# A nanobody against a Mangrovicoccus DUF2384 protein

The starting design was a 114-residue nanobody that met its target, a DUF2384 domain-containing protein from Mangrovicoccus, with all three CDR loops. Structures were computed, and changes in binding came from a prediction model's assessment of each interface, not from measurement. Numbering is sequential along each chain.

Target: MRYVSLKDIACRRSPSMTGPALPPAPEAAPLMRDARIEARMRDAREVEVALTLTASDLPAQAADALQGRLADRLEAALSREFGQLVAAYRARLEEQLAKGQDAALREALNRVRLQTGVLAGLPMADQAEACELLGLSLANPSATMRRKEQKGEILRFTLEGRARYPLFQFDAEAQRLHPAMSAILAERPAGWSDFRLLYWLTRPHRALGDATPAARLGRDPGAVLAAFRDAAEPADHG

Starting nanobody: QVQLVESGGGLVQAEGSLRLSCLVSGDISGFYLMGWYRQAPGKQREFVARITNVGRISYADSVRGRFTISKDNSKKTLYLQMGSLQPEDTAVYYCRLLTDGEYWGQGTQVTVSS

Predicted structure:
């Protein structure tokens, strides 16, 4: 699936983020000489990329045709460049690991591999689907879900530039999260990242008969919550 | 494993009607929602209609009042009754099932001629 649209890619720098320089002043020829690419971090797993093309006197009738041809060419070029960048980056990381010069880099690479594997295996709802499952308004799904995310009331990840919500947290018949899931989110230690919580939820647990906590949220909520509280207990007070 | 097979598409004149069917094979206990999406040539896939496991129904504004989604649990079939069809409804229609997995059908072509 293609992710690039020339109409929606241009963006302005936000006060809290940094990125490449603003588009330069246009020059007479060639038309494509003034292309600029800006990248902005949106969160820990999401980078927004904007392509700004400066052109003069573009007829409205030509805009759709130009957009289509540029999107196809850009998608092909980005796929090739992205693939080359990933290969070069992986080769550099493997070289540093072979030299034994950076244990922190090796650990970071192992964490990325683990995260990718865990996330790839999980069924996810998009924002509109999450609103449907919660019985919420569909007038503006992104705003509705952002409010819940900002309050820490739902577990969210970014996949392919889009918000996704693991399905196991929903009690769709009750149009809410499972009560145990809501309690876990409210009680999560500050040091537990979203991925650490996901990982705990998706690993087999002996106290749950080797089922995962995710699989038992609905049918054995008390046992799940007890196991979570035990795993999250600090050693200093208690 | 779950499979979705759409049927009922075809060529129809404007103001005509069609009923699409989506047969679900496999175990669908614990499903979350079912729905219909469509994709016209050169456009992105768009939402058409959705029904949740508790029976909440939603429609895209462009089809509200003309299309009706329903399901028959005994036949494991999701339906889309399309009335008052217009040329802009021409698209490939896809069935979607969200359960402990995410599933899409292969699509069925609907063509509305003036």
């Amino acid at each position: 699936m293609r992710y690039v649209s020339l109409k929606d890619i241009a963006c302005r720098r936000s006060p809290s983020m940094t990125g490449p320089a603003l588009p330069p002043a246009p020059e007479a020829a060639p038309l494509m000489r003034d292309a600029r690419i800006e990248a902005r971090m949106r969160d820990a797993r999401e980078v927004e990329v904007a392509l700004t093309l400066t052109a003069s006197d573009l007829p409205a009738q030509a805009a759709d045709a130009l957009q289509g041809r540029l999107a196809d060419r850009l998608e092909a070029a980005l796929s090739r460049e992205f693939g080359q960048l990933v290969a070069a980056y992986r080769a550099r990381l493997e070289e540093q690991l072979a030299k034994g010069q950076d244990a922190a880099l090796r650990e970071a690479l192992n964490r990325v591999r683990l995260q990718t594997g865990v996330l790839a295996g999980l069924p996810m709802a998009d924002q509109a689907e999450a609103c449907e499952l919660l019985g919420l308004s569909l007038a503006n799904p992104s705003a509705t879900m952002r409010r819940k995310e900002q309050k820490g009331e739902i577990l969210r990840f970014t996949l392919e530039g889009r918000a996704r919500y693991p399905l196991f947290q929903f009690d769709a018949e009750a149009q809410r999260l499972h009560p145990a899931m809501s309690a876990i989110l409210a009680e999560r230690p500050a040091g537990w990242s979203d991925f650490r919580l996901l990982y705990w939820l998706t690993r087999p647990h002996r106290a749950l008969g080797d089922a995962t906590p995710a699989a038992r949220l609905g049918r054995d909520p008390g046992a799940v919550l007890a196991a979570f509280r035990d795993a999250a207990e600090p050693a200093d007070h208690g | 494993q779950v499979q979705l097979v759409e049927s009922g598409g075809g060529l129809v004149q404007a103001e005509g009607s069609l009923r699409l069917s989506c047969l679900v094979s496999g175990d669908i206990s614990g499903f979350y929602l079912m729905g219909w999406y469509r994709q016209a040539p050169g456009k992105q896939r768009e939402f058409v209609a959705r029904i949740t496991n508790v029976g909440r129904i939603s429609y895209a504004d462009s089809v509200r009042g003309r299309f009706t989604i329903s399901k028959d649990n005994s036949k494991k079939t999701l339906y889309l009754q399309m009335g008052s069809l217009q040329p802009e409804d021409t698209a490939v229609y896809y069935c979607r099932l969200l359960t402990d997995g995410e599933y899409w059908g292969q699509g069925t072509q609907v063509t509305v001629s003036s």

In CDR1, Tyr32 and Leu33 lay against the target's Leu133, with Tyr32 also reaching its Leu167, Phe170 and Ala172. Arg50 of CDR2 and Arg96 of CDR3 formed salt bridges with the target's Glu132 and Glu129, respectively.

## The CDR2 and CDR3 contacts

The first variant, R56Y with L98S, was predicted to bind far more weakly than the start. Arg56 had rested on the target's Gly135 and hydrogen-bonded to its Leu136 backbone, while Leu98 had touched its Leu167. No reliable binding arrangement emerged, and either substitution could have been responsible.

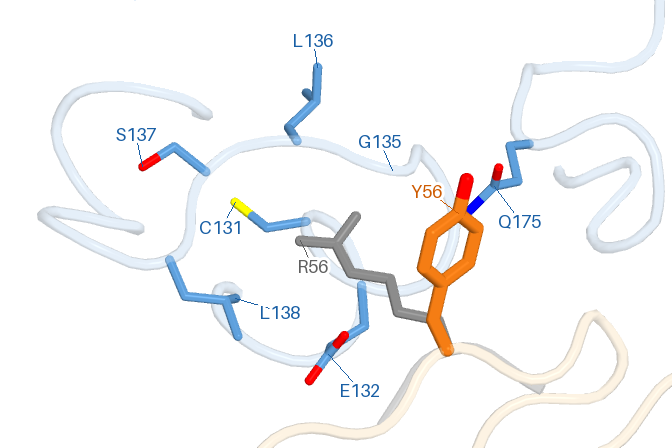
R56Y overlaid on the earlier pose near target Gly135 and Leu136, with the old side chain gray, the new one orange and target residues blue. Throughout, dashed lines are the polar contacts of just the one model drawn; the text goes by what most predictions agree on, which may be fewer bonds.

Consider T52I with R56D, which greatly worsened predicted binding. Thr52 had only grazed the target's Glu132. The model could not place this variant confidently, perhaps because a short, negative aspartate could not replace arginine's hydrogen bonding beside an acidic helix.

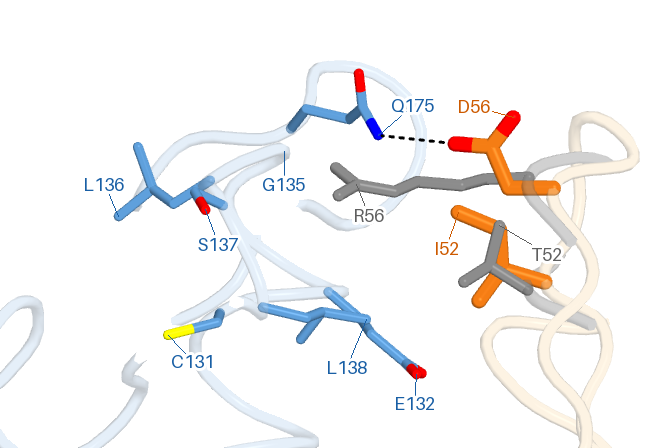
R56D and T52I near target Glu132, Gly135 and Leu136.

Here is what R96Q with G101Y did: it sharply lowered predicted affinity. Neutral glutamine could not keep Arg96's salt bridge to the target's Glu129, and tyrosine added bulk where Gly101 had skimmed its Pro123. Without a dependable pose, both explanations remained inferences.

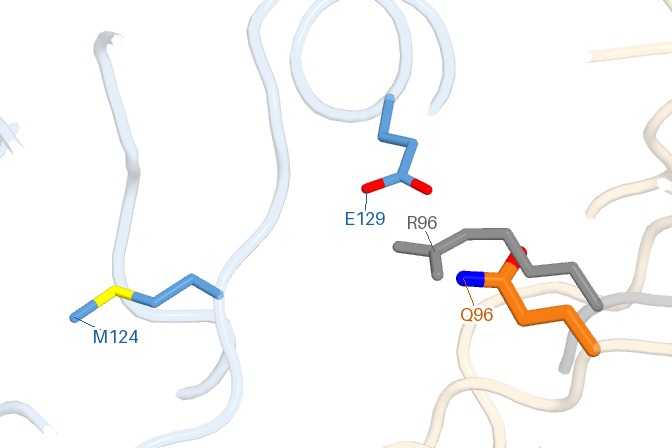
R96Q near target Met124 and Glu129.

When L98Y and T99I were made, binding was expected to be much poorer. Leu98 had leaned on the target's Leu167, which Thr99 only brushed. Larger side chains may have crowded CDR3, but the variant's placement was too uncertain to tell.

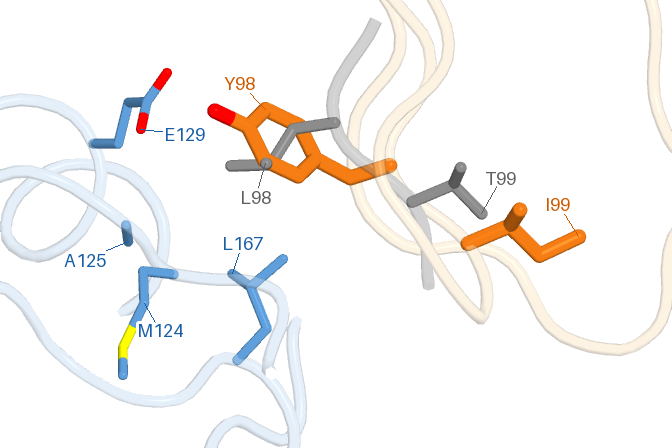
L98Y and T99I near target Met124, Glu129 and Leu167.

## Around the target's helix and its neighboring loops

Predicted binding after F31L and L98K was stronger. Phe31 had made no consistent contact, whereas Leu31 nestled against the target's Leu133, Leu167, Phe170 and Ala172, largely displacing Tyr32. Lys98 retained the contact with target Leu167 and added a salt bridge to Glu129 and a hydrogen bond to the Met124 backbone. Lysine's hydrocarbon stem and charged tip plausibly suited this mixed surface, although Leu31 may have shared the credit. This variant became the current lead.

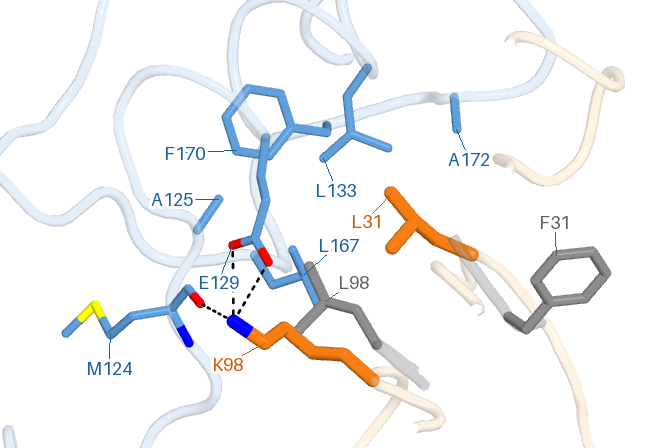
L98K and F31L among target Met124, Glu129, Leu133, Leu167, Phe170 and Ala172.

With R56G and D100L in place, modelled binding fell steeply. In the current lead, Arg56 hydrogen-bonded to the backbone of target Cys131 and Leu136, while Asp100 scarcely met target Pro123. Glycine had no side chain to supply those bonds, which may explain why no convincing pose was found.

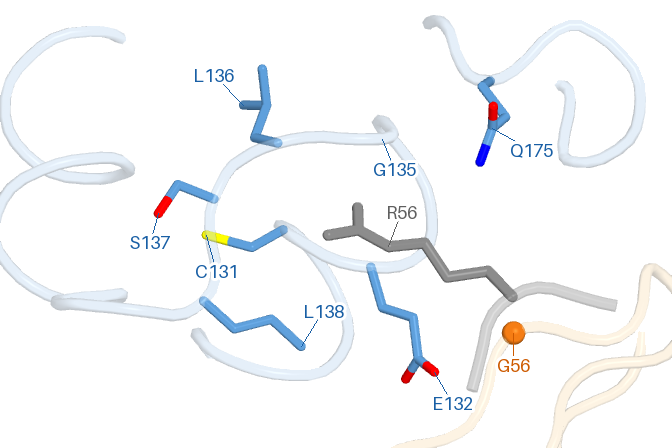
R56G near target Cys131, Gly135, Leu136 and Leu138.

For V54E with T99L, predicted binding went far down. Val54 had sat against the target's Glu173 and Gln175, so a glutamate there risked charge repulsion. The complex was too uncertain to separate that from the effect of enlarging Thr99.

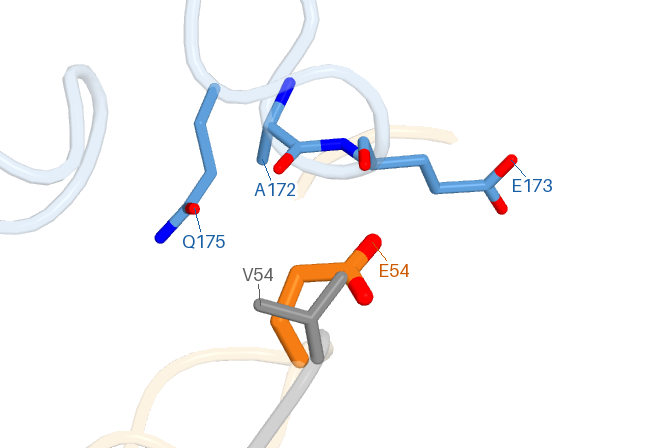
V54E near target Ala172, Glu173 and Gln175.

Next came G30S with S58A, which improved predicted binding and became the current lead. Position 30 had no lasting target contact before or after. Ala58 still touched the target's Glu132 but gave up serine's hydrogen bond. Leu31 also lost contact with target Leu133, and Arg56 its bond to target Cys131, so the contacts did not explain the gain.

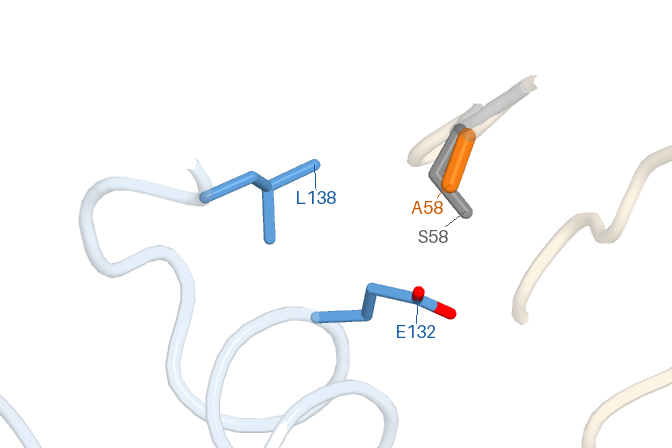
S58A beside target Glu132 and Leu138.

## CDR1 together with CDR2

L31V with R56N lowered computed affinity greatly. The shorter Val31 withdrew from the target's Leu167 and Phe170 and hardly reached Ala172, while Tyr32 returned to target Leu133 and Leu167. Asn56 hydrogen-bonded to the target's Gln175 and Glu132 backbone, but lost arginine's hold on Gly135, Leu136 and Leu138. Reduced reach at either position may have mattered.

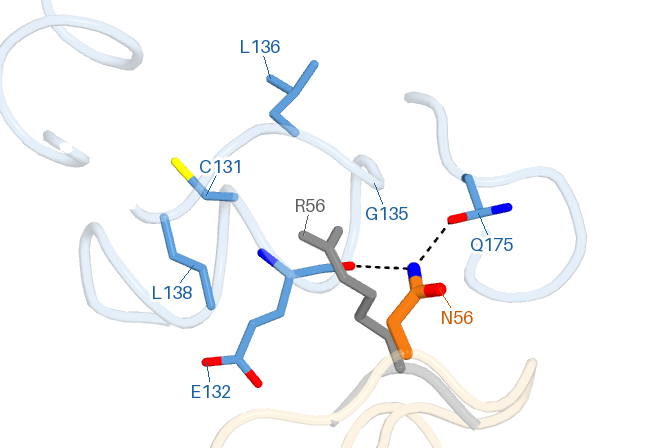
R56N among target Glu132, Gly135, Leu136, Leu138 and Gln175.

Once L33Q and R56Q were introduced, binding was expected to be far poorer, and no trustworthy pose remained. Leu33 had covered the target's Glu129 and Leu133, where a polar amide probably fitted less well. Gln56 lacked the length and charge with which arginine had met the target's loop.

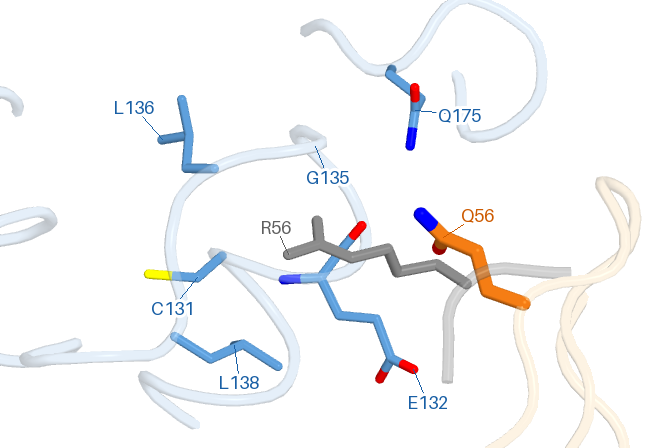
R56Q near target Glu132, Gly135, Leu136 and Leu138.

## The rim and center of the interface

Modelled binding after V54Q and D100L was much weaker. Gln54 gained a hydrogen bond to the target's Glu173 backbone but lost valine's contact with Gln175. Leu100, like aspartate, only skirted target Pro123. Leaving a greasy side chain exposed may have been costly, though the contacts offered no clear cause.

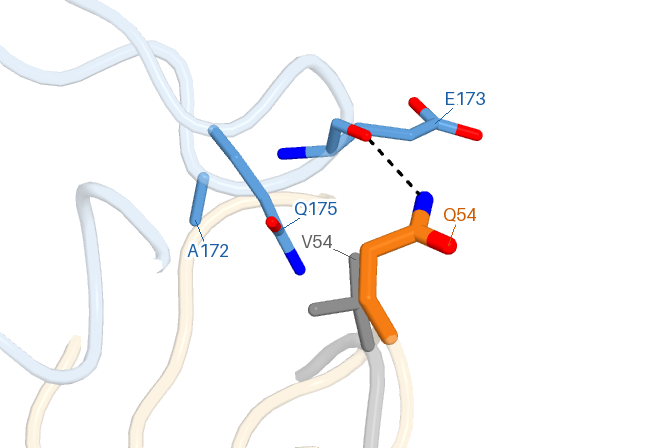
V54Q beside target Ala172, Glu173 and Gln175.

With Y32N and L33M in place, predicted binding dropped a long way. Tyr32's faint contact with the target's Leu133 disappeared, while Met33 kept leucine's partners and added target Glu132. Leu31, Thr52 and Val54 each lost a contact, suggesting that the changes unsettled their neighbors.

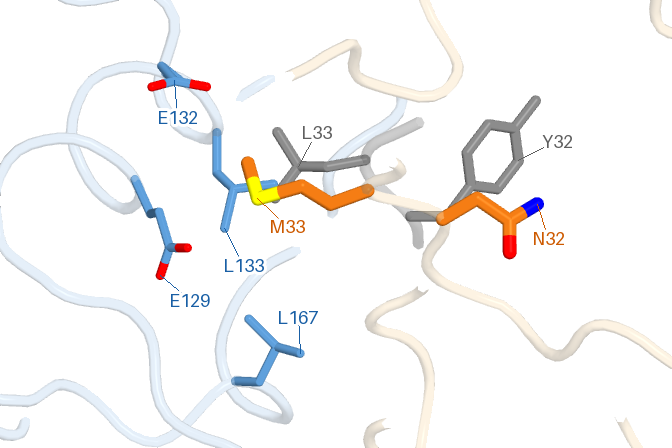
L33M and Y32N near target Glu129, Glu132, Leu133 and Leu167.

For I57T with D100T, predicted binding went up, making this the current lead. Before and after, position 57 only brushed the target's Leu138, and position 100 its Pro123. Elsewhere, Tyr32 settled onto target Leu133 and Leu167 and hydrogen-bonded to the latter's backbone, while Leu31 left target Phe170 and Ala172. The benefit was probably indirect.

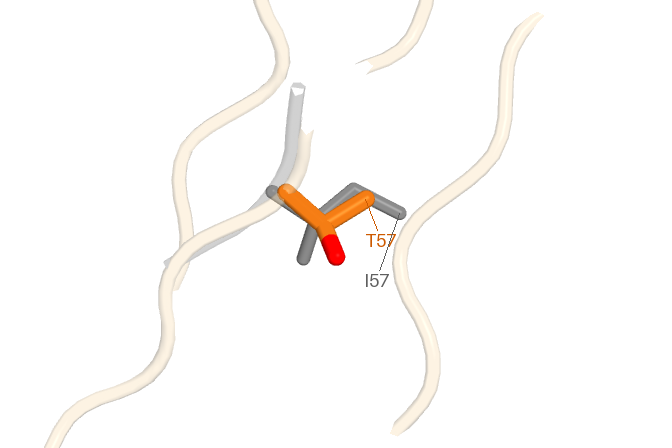
I57T, with no target residue close enough to be drawn.

Consider R50Y with T57L, which made predicted binding much worse and left no credible pose. Arg50 had formed salt bridges with the target's Glu129 and Glu132, which neutral tyrosine could not do. That seemed the likelier cause, since Thr57 had been peripheral.

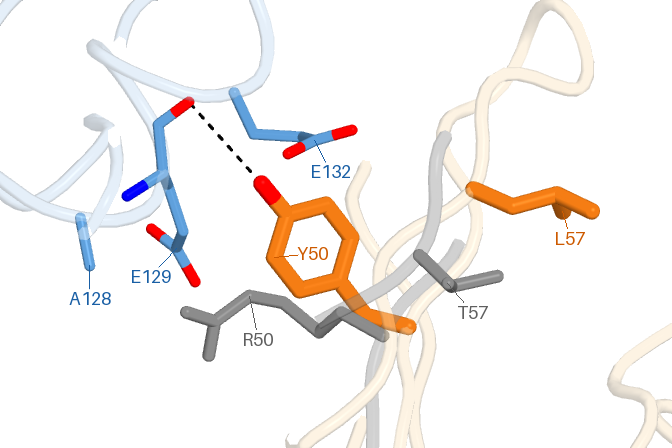
R50Y and T57L near target Ala128, Glu129 and Glu132.

## What the target wants

The best design carried G30S, F31L, I57T, S58A, L98K and D100T. Its interface was confidently modelled, and it was predicted to bind far better than the start.

Final nanobody: QVQLVESGGGLVQAEGSLRLSCLVSGDISSLYLMGWYRQAPGKQREFVARITNVGRTAYADSVRGRFTISKDNSKKTLYLQMGSLQPEDTAVYYCRLKTTGEYWGQGTQVTVSS

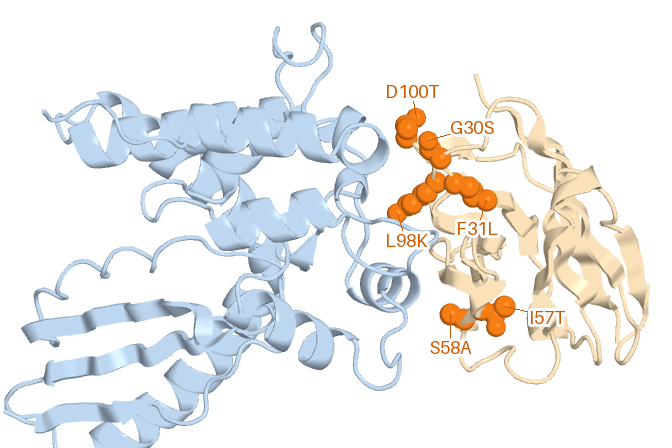
The final complex, with the target pale blue, the binder pale orange and side chains that differ from the start as orange spheres.

The predictions favored long, positive binder side chains around the target's acidic helix: Arg50, Arg96 and Lys98 at Glu129, with Arg50 also engaging Glu132. They favored Arg56 for reaching the backbone of target Cys131 and Leu136. Hydrophobic cover came from the binder's Tyr32, over target Leu133, Leu167 and Phe170, and its Leu33, over target Leu133. Compact Val54 suited the rim at target Glu173 and Gln175.

The predictions argued against replacing any of those arginines, or putting polar amides at binder positions 32, 33 or 54. Glutamate at 54 and bulky hydrophobic residues at 99 or 100 also fared poorly. Because substitutions always came in pairs, each single-position preference remained an inference.